# Designing a minibinder against a Pseudomonas DUF4242 protein

A positively charged arginine projects from a helix of the target, a DUF4242 domain-containing protein from Pseudomonas. It borders a site built largely from two helices and neighboring loops, faced here by a 91-residue helical minibinder. Every structure and outcome below is a computed prediction, with no lab measurement behind it.

Target: MKRYVIERHIPRAGQMNQAELAVAARHSHQVLKGLGGDIQWLHSYVTDDKLFCIYLAESPELIRRHAQISGFPADRITEVCNVLDAGHAAC

Starting binder: QKLIKKLKKYARKKYLKLQKELKKFSNKAIYIASFIFKNFAKNIFKEVEEKEEEEEEEEEEIEKYFEKKLEKFFKNLISTFKEVLEEEKNQ

Backbone model:
Amino acid sequence: MKRYVIERHIPRAGQMNQAELAVAARHSHQVLKGLGGDIQWLHSYVTDDKLFCIYLAESPELIRRHAQISGFPADRITEVCNVLDAGHAAC
Amino acid sequence: QKLIKKLKKYARKKYLKLQKELKKFSNKAIYIASFIFKNFAKNIFKEVEEKEEEEEEEEEEIEKYFEKKLEKFFKNLISTFKEVLEEEKNQ
Repeated sequence: MKRYVIERHIPRAGQMNQAELAVAARHSHQVLKGLGGDIQWLHSYVTDDKLFCIYLAESPELIRRHAQISGFPADRITEVCNVLDAGHAAC
Repeated sequence: QKLIKKLKKYARKKYLKLQKELKKFSNKAIYIASFIFKNFAKNIFKEVEEKEEEEEEEEEEIEKYFEKKLEKFFKNLISTFKEVLEEEKNQ
């Protein structure tokens, strides 16, 4: 599987409370269960008006299918080539 | 055109009903549920337009398809919303 960043424009996303986050997460999770093991949600960063969702998937088409079924937008899907972190600097 | 106009009227009625049902439990979670409902409806409208262009199905069959998909999504979303709020009460 490959890692993807999905950008989702959701106005006022950063104002969501814990109940709203739970509704969003559970709804997405139920859709993912129906799609099977070739797509997996890792986590999401919630900003003022945009989510950056980190997924593992066999293809971007599965991510688009999830978006279509769940109603969450997938405005941009970008394949992650590498993860650069502080560990890389420690060498 | 006449089919799309009819389906938009149906979708608007369901959207207003969704907001009414969700307000019984929480005003704050209404935003995200309403957002994904509207986006899901847009996705199904695109599917209906494709079916009309391909002329593979009759208008009545396309209408039933749209209504069935939207009704199922509506019920699942309300169910998810209620589950989240009930679980938070028990914690």

All changes are in the binder. Each mutant is made from and compared with the parent, the best design so far.

## Lys28→Leu, Tyr31→Lys, Ile36→Ser, Asn39→His

Lys28 grazes target Asn17 and Glu20, and Ile36 lies against target His27, Gly71 and Phe72. Tyr31 and Asn39 hydrogen-bond to the target backbone at Pro11 and Gly71, respectively. Predicted binding shows a large loss relative to the parent. The model cannot place this mutant reliably, perhaps because several anchors go at once.

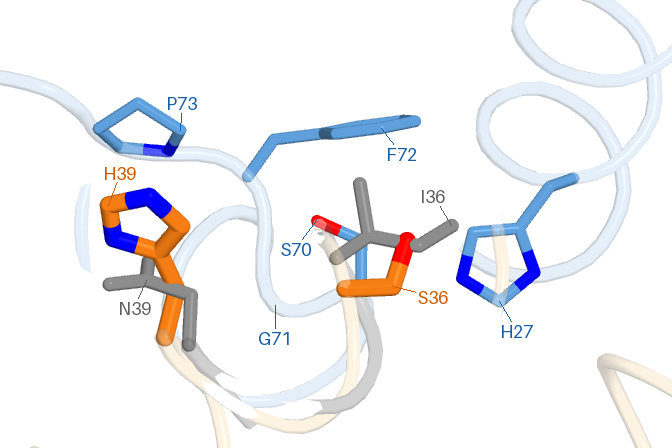
Ile36→Ser and Asn39→His near target His27, Gly71 and Phe72, with old side chains gray, new ones orange and target residues blue. Only one of the repeated predictions is pictured each time, with dashes for its possible hydrogen bonds; the description keeps to bonds found in a majority of the models.

## Ala29→Lys, Ile32→Tyr, Glu83→Lys

Ala29 rests on target Glu20, Ile32 nestles among target Ile10, Met16, Glu20 and Val23, and Glu83 forms a salt bridge with target Arg26. The prediction is a steep regression. Tyr32 shifts toward target Ala24 and Phe72, Tyr31 loses its backbone bond, and the salt bridge disappears. Extra bulk and reversed charge may both hurt.

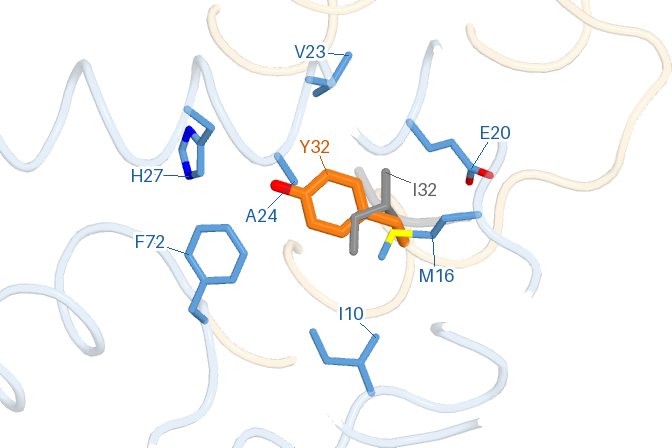
Ile32→Tyr with target Met16, Val23, Ala24 and Phe72.

## Phe40→Ile, Glu55→Gly

Phe40 touches target Ile69, while Glu55 has no stable partner. Per the model, the pair probably leaves affinity about the same, so the parent stays. Ile40 meets target Ser70 instead, and nearby contacts reshuffle, suggesting that this spot tolerates a smaller hydrophobic residue.

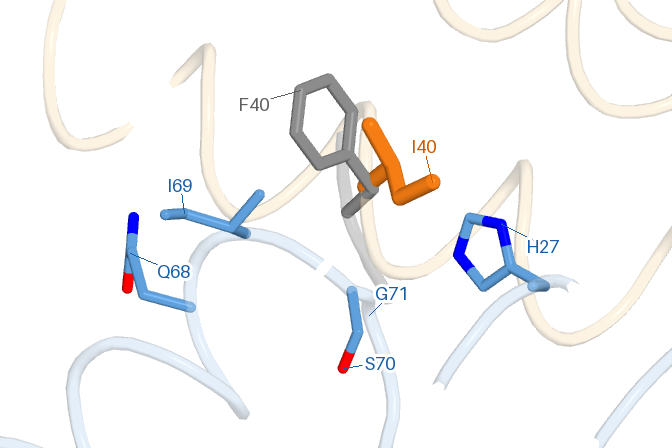
Phe40→Ile beside target Ile69 and Ser70.

## Ile36→Leu, Phe73→Ser

Ile36 contacts target His27, Gly71 and Phe72, and Phe73 covers target His27 and Ser70. The mutant's predicted grip loosens sharply. Leu36 keeps the same partners but Ser73 reaches none, making the missing ring the likelier cause.

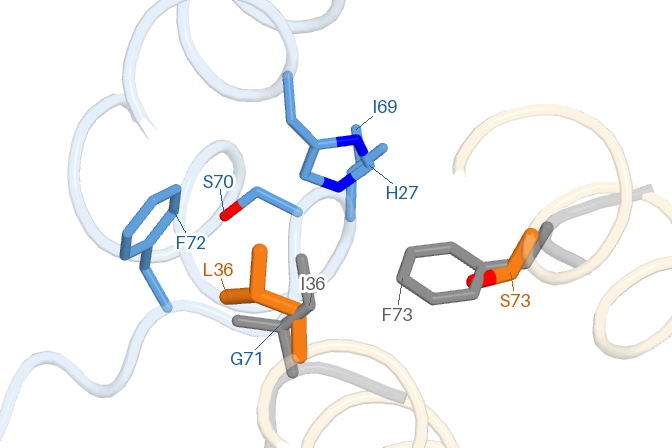
Ile36→Leu and Phe73→Ser around target His27, Ser70 and Phe72.

## Phe35→Trp, Ile36→Leu, Ile44→Val, Thr80→Ile

Phe35 lies on target Ile10, Pro11 and Pro73, Ile36 on His27, Gly71 and Phe72, and Thr80 on Arg26 and His27. Ile44 makes no lasting contact. Swapped into the parent, these changes boost predicted binding, and the mutant becomes the parent.

Trp35 offers the prolines a broader ring, and Ile80 adds target Val23. Leu36 gives up target His27, which binder Leu77 now meets, while Val44 skims target Gln68. Fuller hydrophobic packing plausibly helps, though no change can be credited alone.

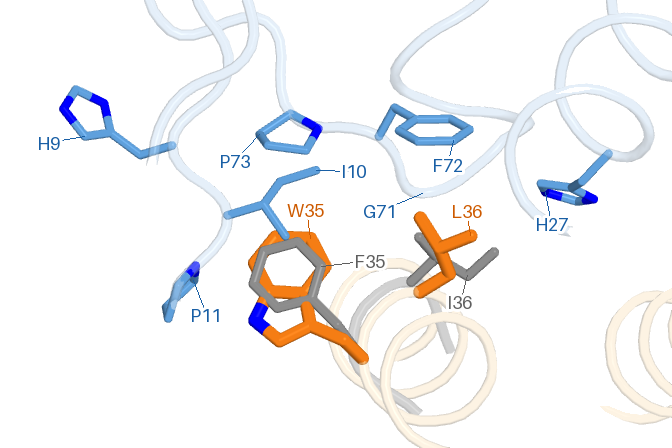
Phe35→Trp and Ile36→Leu with target Ile10, Pro11, Phe72 and Pro73.

## Ala29→Phe, Trp35→Tyr, Phe40→Tyr, Asn76→Thr

Trp35 covers the target's proline patch and Phe40 its Ile69. Ala29 brushes target Ala19 and Glu20, and Asn76 brushes target Gln30. Modelled binding is worse than the parent's. Tyr35 adds a hydrogen bond to the target's His9 backbone and Phe29 packs more closely, but binder Asn43 loses a backbone bond to target Gln68. The new contacts evidently do not compensate.

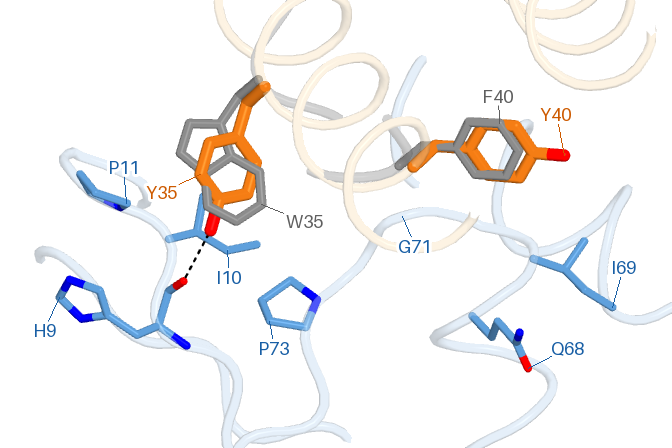
Trp35→Tyr and Phe40→Tyr near target His9, Pro11 and Ile69.

## Ala29→Val, Ile32→Met, Leu36→Ile, Phe73→Tyr

Ala29 and Ile32 flank target Glu20, with Ile32 also on Met16 and Val23. Leu36 and Phe73 line the target's Ser70–Phe72 stretch. The computed result is a large loss in binding. Tyr73 gains a bond to the target's Ser70 backbone, but Met32 loses target Val23 and Leu77 leaves target His27. The hydrophobic center may be sensitive to side-chain shape.

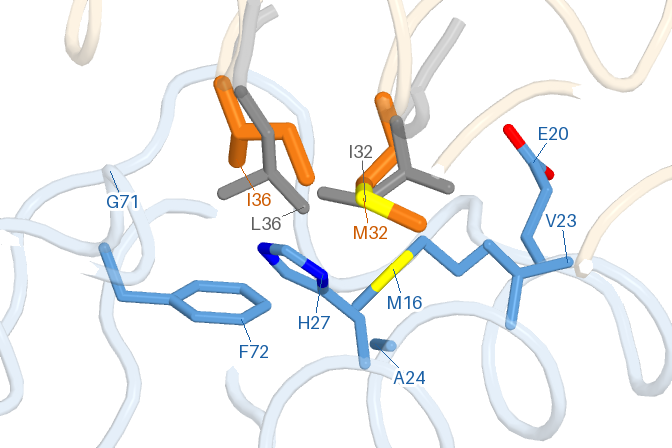
Ile32→Met and Leu36→Ile with target Met16, Val23 and Phe72.

## Ala29→Glu, Leu36→Ala, Asn43→Asp

Ala29 sits near target Glu20, Leu36 covers target Gly71 and Phe72, and Asn43 hydrogen-bonds to target Gln68. Against the target, the mutant is a major predicted step backward. Ala36 retains only Phe72, and Asp43 loses the bonds, probably in part because a carboxylate cannot donate to a backbone carbonyl. Glu29 also brings like charge near Glu20.

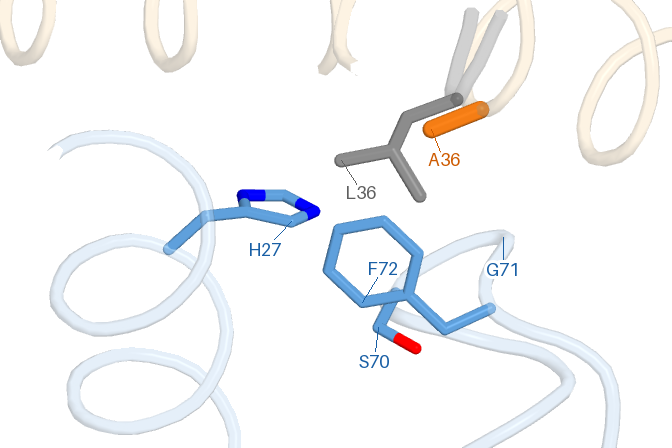
Leu36→Ala beside target Gly71 and Phe72.

## Ile32→Leu, Phe40→Met, Asn76→Gln, Leu77→Gln

Ile32 contacts target Met16, Glu20 and Val23. Phe40 meets target Ile69, Asn76 grazes Gln30, and Leu77 rests on His27. Per the model, affinity probably drops greatly. Leu32 and Met40 make only glancing contacts, and Gln77 trades packing for a hydrogen bond to His27, apparently too little in return.

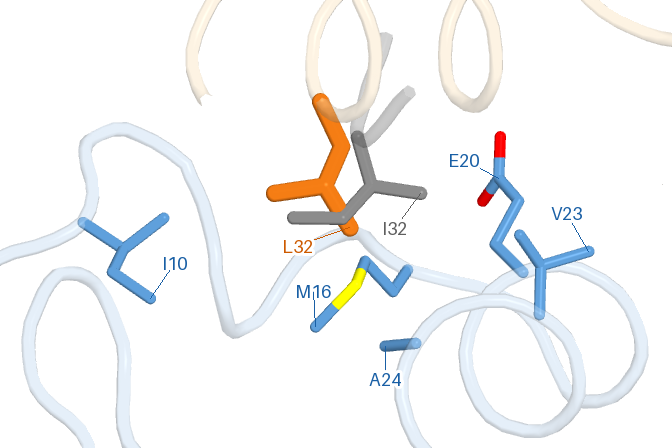
Ile32→Leu among target Met16, Glu20 and Val23.

## Lys14→Gly, Asn76→Ser

Lys14 is off the interface, and Asn76 just reaches target Gln30. The modelled grip loosens. Ser76 hydrogen-bonds to Gln30, but Asn43 loses some hold on target Gln68. Glycine may also destabilize the binder's first helix.

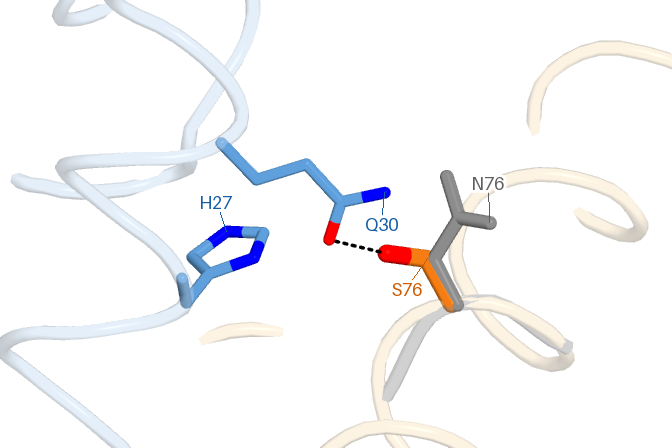
Asn76→Ser near target His27 and Gln30.

## Ile32→Leu, Glu47→Ala, Glu87→Arg

Ile32 packs against target Met16, Glu20 and Val23, Glu47 hydrogen-bonds to target Gln68, and Glu87 pairs with target Arg26. Together the changes severely impair predicted binding. Leu32 exchanges Val23 for target Ala24, Ala47 loses its partner, and Arg87 likely repels Arg26.

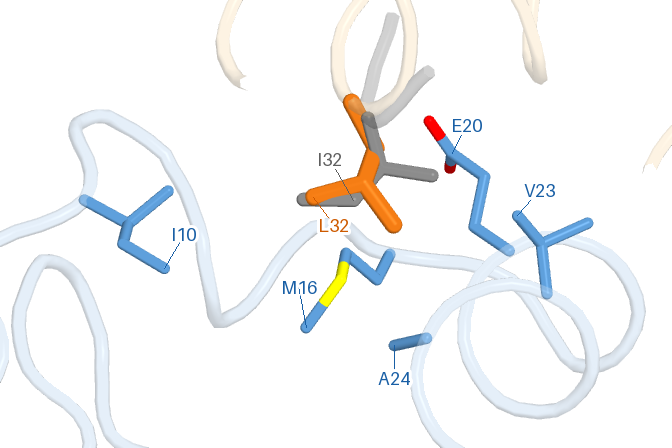
Ile32→Leu with target Glu20, Val23 and Ala24.

## Ile30→Ser, Lys72→Glu, Phe81→Tyr

Ile30 and Lys72 have no steady partners, and Phe81 grazes target Val23. Predicted binding is better than the parent's, and this mutant replaces it. Tyr81 settles onto Val23, Ser30 approaches target Glu20, and Glu72 stays clear. Better coverage of Val23 is one possible reason.

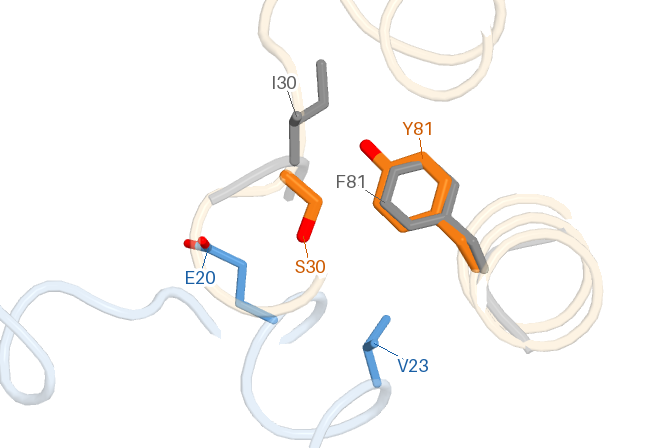
Phe81→Tyr and Ile30→Ser near target Val23 and Glu20.

## Tyr65→Lys, Ile78→Ala, Ser79→Glu

All three residues sit in the binder's third helix without steady target contact. The outcome is a predicted loss in binding. The replacements make no contact either, so the interface offers no explanation. The binder's own packing may suffer.

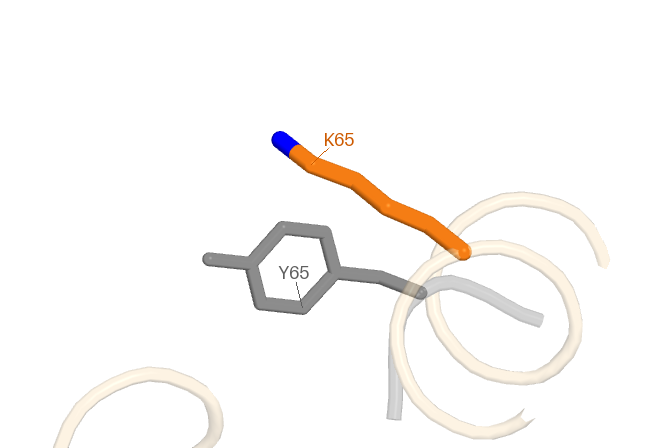
Tyr65→Lys, with no target residue close enough to draw.

## Lys69→Phe, Asn76→Ser

Lys69 does not engage the target, while Asn76 skims target Gln30. The model shows a regression from the parent. Ser76 again bonds to Gln30 and Phe69 touches nothing on the target, leaving the decline unexplained.

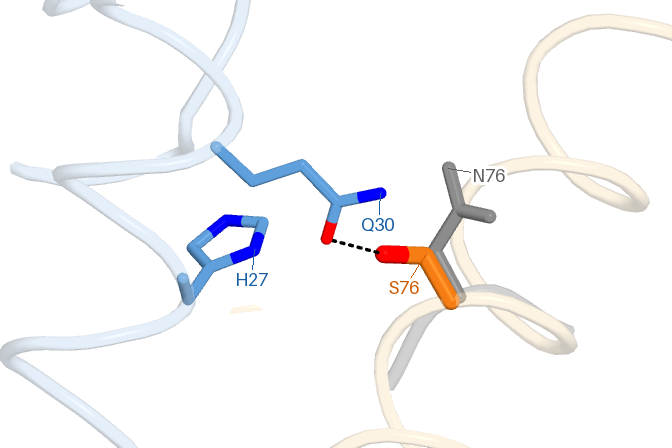
Asn76→Ser beside target His27 and Gln30.

## Asn39→Leu, Leu77→Ile, Ile80→Tyr

Asn39 bonds to the target's Gly71 backbone, Leu77 lies on target His27, and Ile80 spans target Val23, Arg26 and His27. Affinity is expected to fall steeply. No reliable bound arrangement emerges. Leucine cannot make the side-chain hydrogen bond, and tyrosine may crowd the target helix.

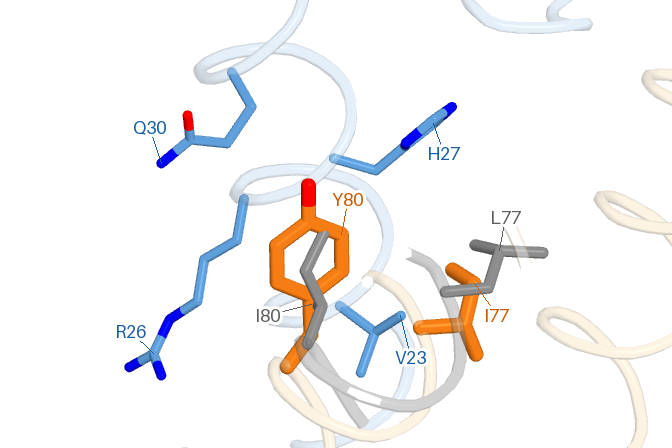
Ile80→Tyr and Leu77→Ile facing target Val23, Arg26 and His27.

## Ser30→Ala, Ile32→Asn, Leu36→Phe

Ser30 brushes target Glu20, Ile32 sits among target Ile10, Met16, Glu20 and Val23, and Leu36 covers target Gly71 and Phe72. The predicted grip loosens markedly. Asn32 bonds to Glu20 but abandons the packing, Phe36 loses Gly71, and Tyr31 leaves target Pro11. A polar residue seems ill suited to this greasy patch.

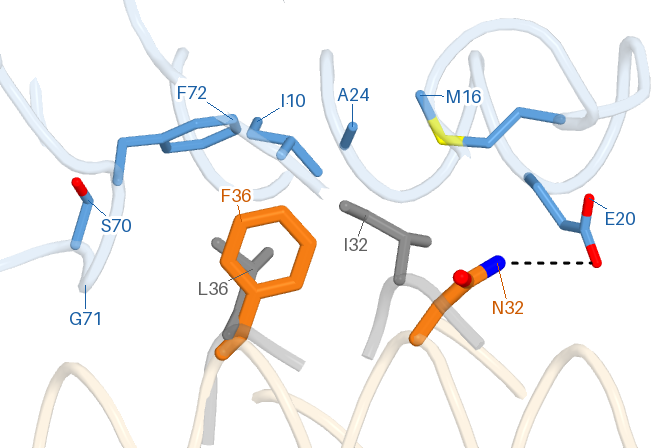
Ile32→Asn and Leu36→Phe with target Glu20, Gly71 and Phe72.

## Phe74→Met, Asn76→Ser

Phe74 has no lasting target contact, and Asn76 lightly touches target Gln30. Placed in the parent, the pair boosts predicted binding and is carried forward. Ser76 bonds to Gln30, and the Ile32 backbone gains a bond to target Glu20. Ser76 made the same bond in two losing mutants, so it cannot guarantee a gain. Met74 may help indirectly, through the binder's fold.

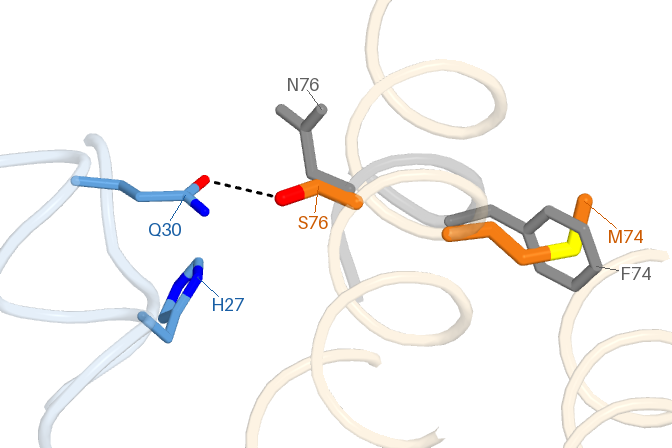
Asn76→Ser and Phe74→Met, with target His27 and Gln30.

## Ala33→Tyr, Leu77→Phe, Glu83→Asp

Ala33 grazes target Val23, Leu77 rests on target His27, and Glu83 pairs with target Arg26. Computed binding is far worse than the parent's. Both new rings reach Val23, but Ser30 and Tyr31 lose their hydrogen bonds to the target, and the shorter Asp83 loses the salt bridge. The added bulk may push the binder out of position.

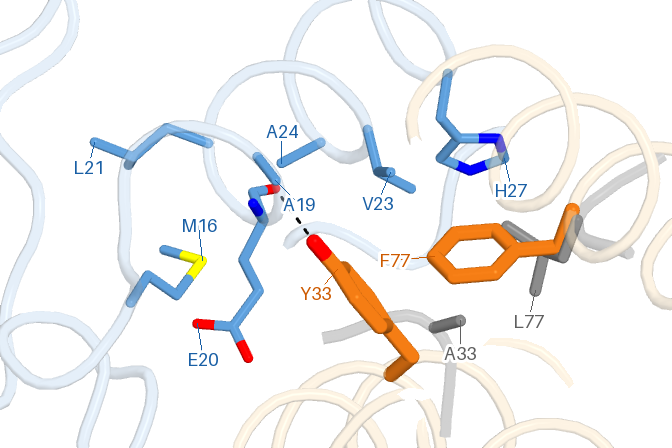
Ala33→Tyr and Leu77→Phe near target Glu20, Val23 and His27.

## What the predictions favor

The best design combines Ile30→Ser, Phe35→Trp, Ile36→Leu, Ile44→Val, Lys72→Glu, Phe74→Met, Asn76→Ser, Thr80→Ile and Phe81→Tyr. Its interface is confidently modelled, and its predicted binding far exceeds that of the start.

Final binder: QKLIKKLKKYARKKYLKLQKELKKFSNKASYIASWLFKNFAKNVFKEVEEKEEEEEEEEEEIEKYFEKKLEEFMKSLISIYKEVLEEEKNQ

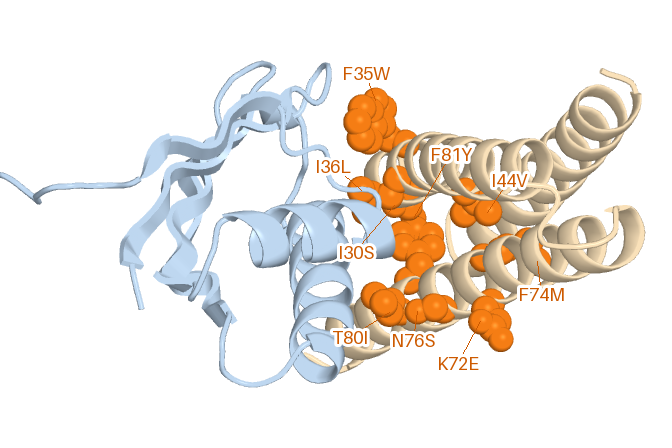
The final complex, with the target pale blue, the binder pale orange and changed side chains as orange spheres.

Every mutant carries several changes, so preferences at single positions are inferences. The predictions favor a closely fitted hydrophobic center: binder Ile32 by target Met16 and Val23, Leu36 on Gly71 and Phe72, and Leu77, Ile80 and Val84 along the target's Ala19–His27 helix. Aromatic rings suit binder positions 31 and 35 over the target's proline patch, 73 against His27 and Ser70, and 81 on Val23.

At the rim, they favor binder Glu83 and Glu87, acids long enough to reach target Arg26. Binder Asn39 and Asn43 supply amides for the target backbone at Gly71 and Gln68, while Ser30, Glu47 and Ser76 bond to target Glu20, Gln68 and Gln30.

The predictions argue against positive charge facing target Arg26, replacing binder Ile32, shrinking binder positions 36 or 73, and crowding the center with new rings. An extra hydrogen bond does not appear to repay lost packing, and even changes away from the interface can carry a cost.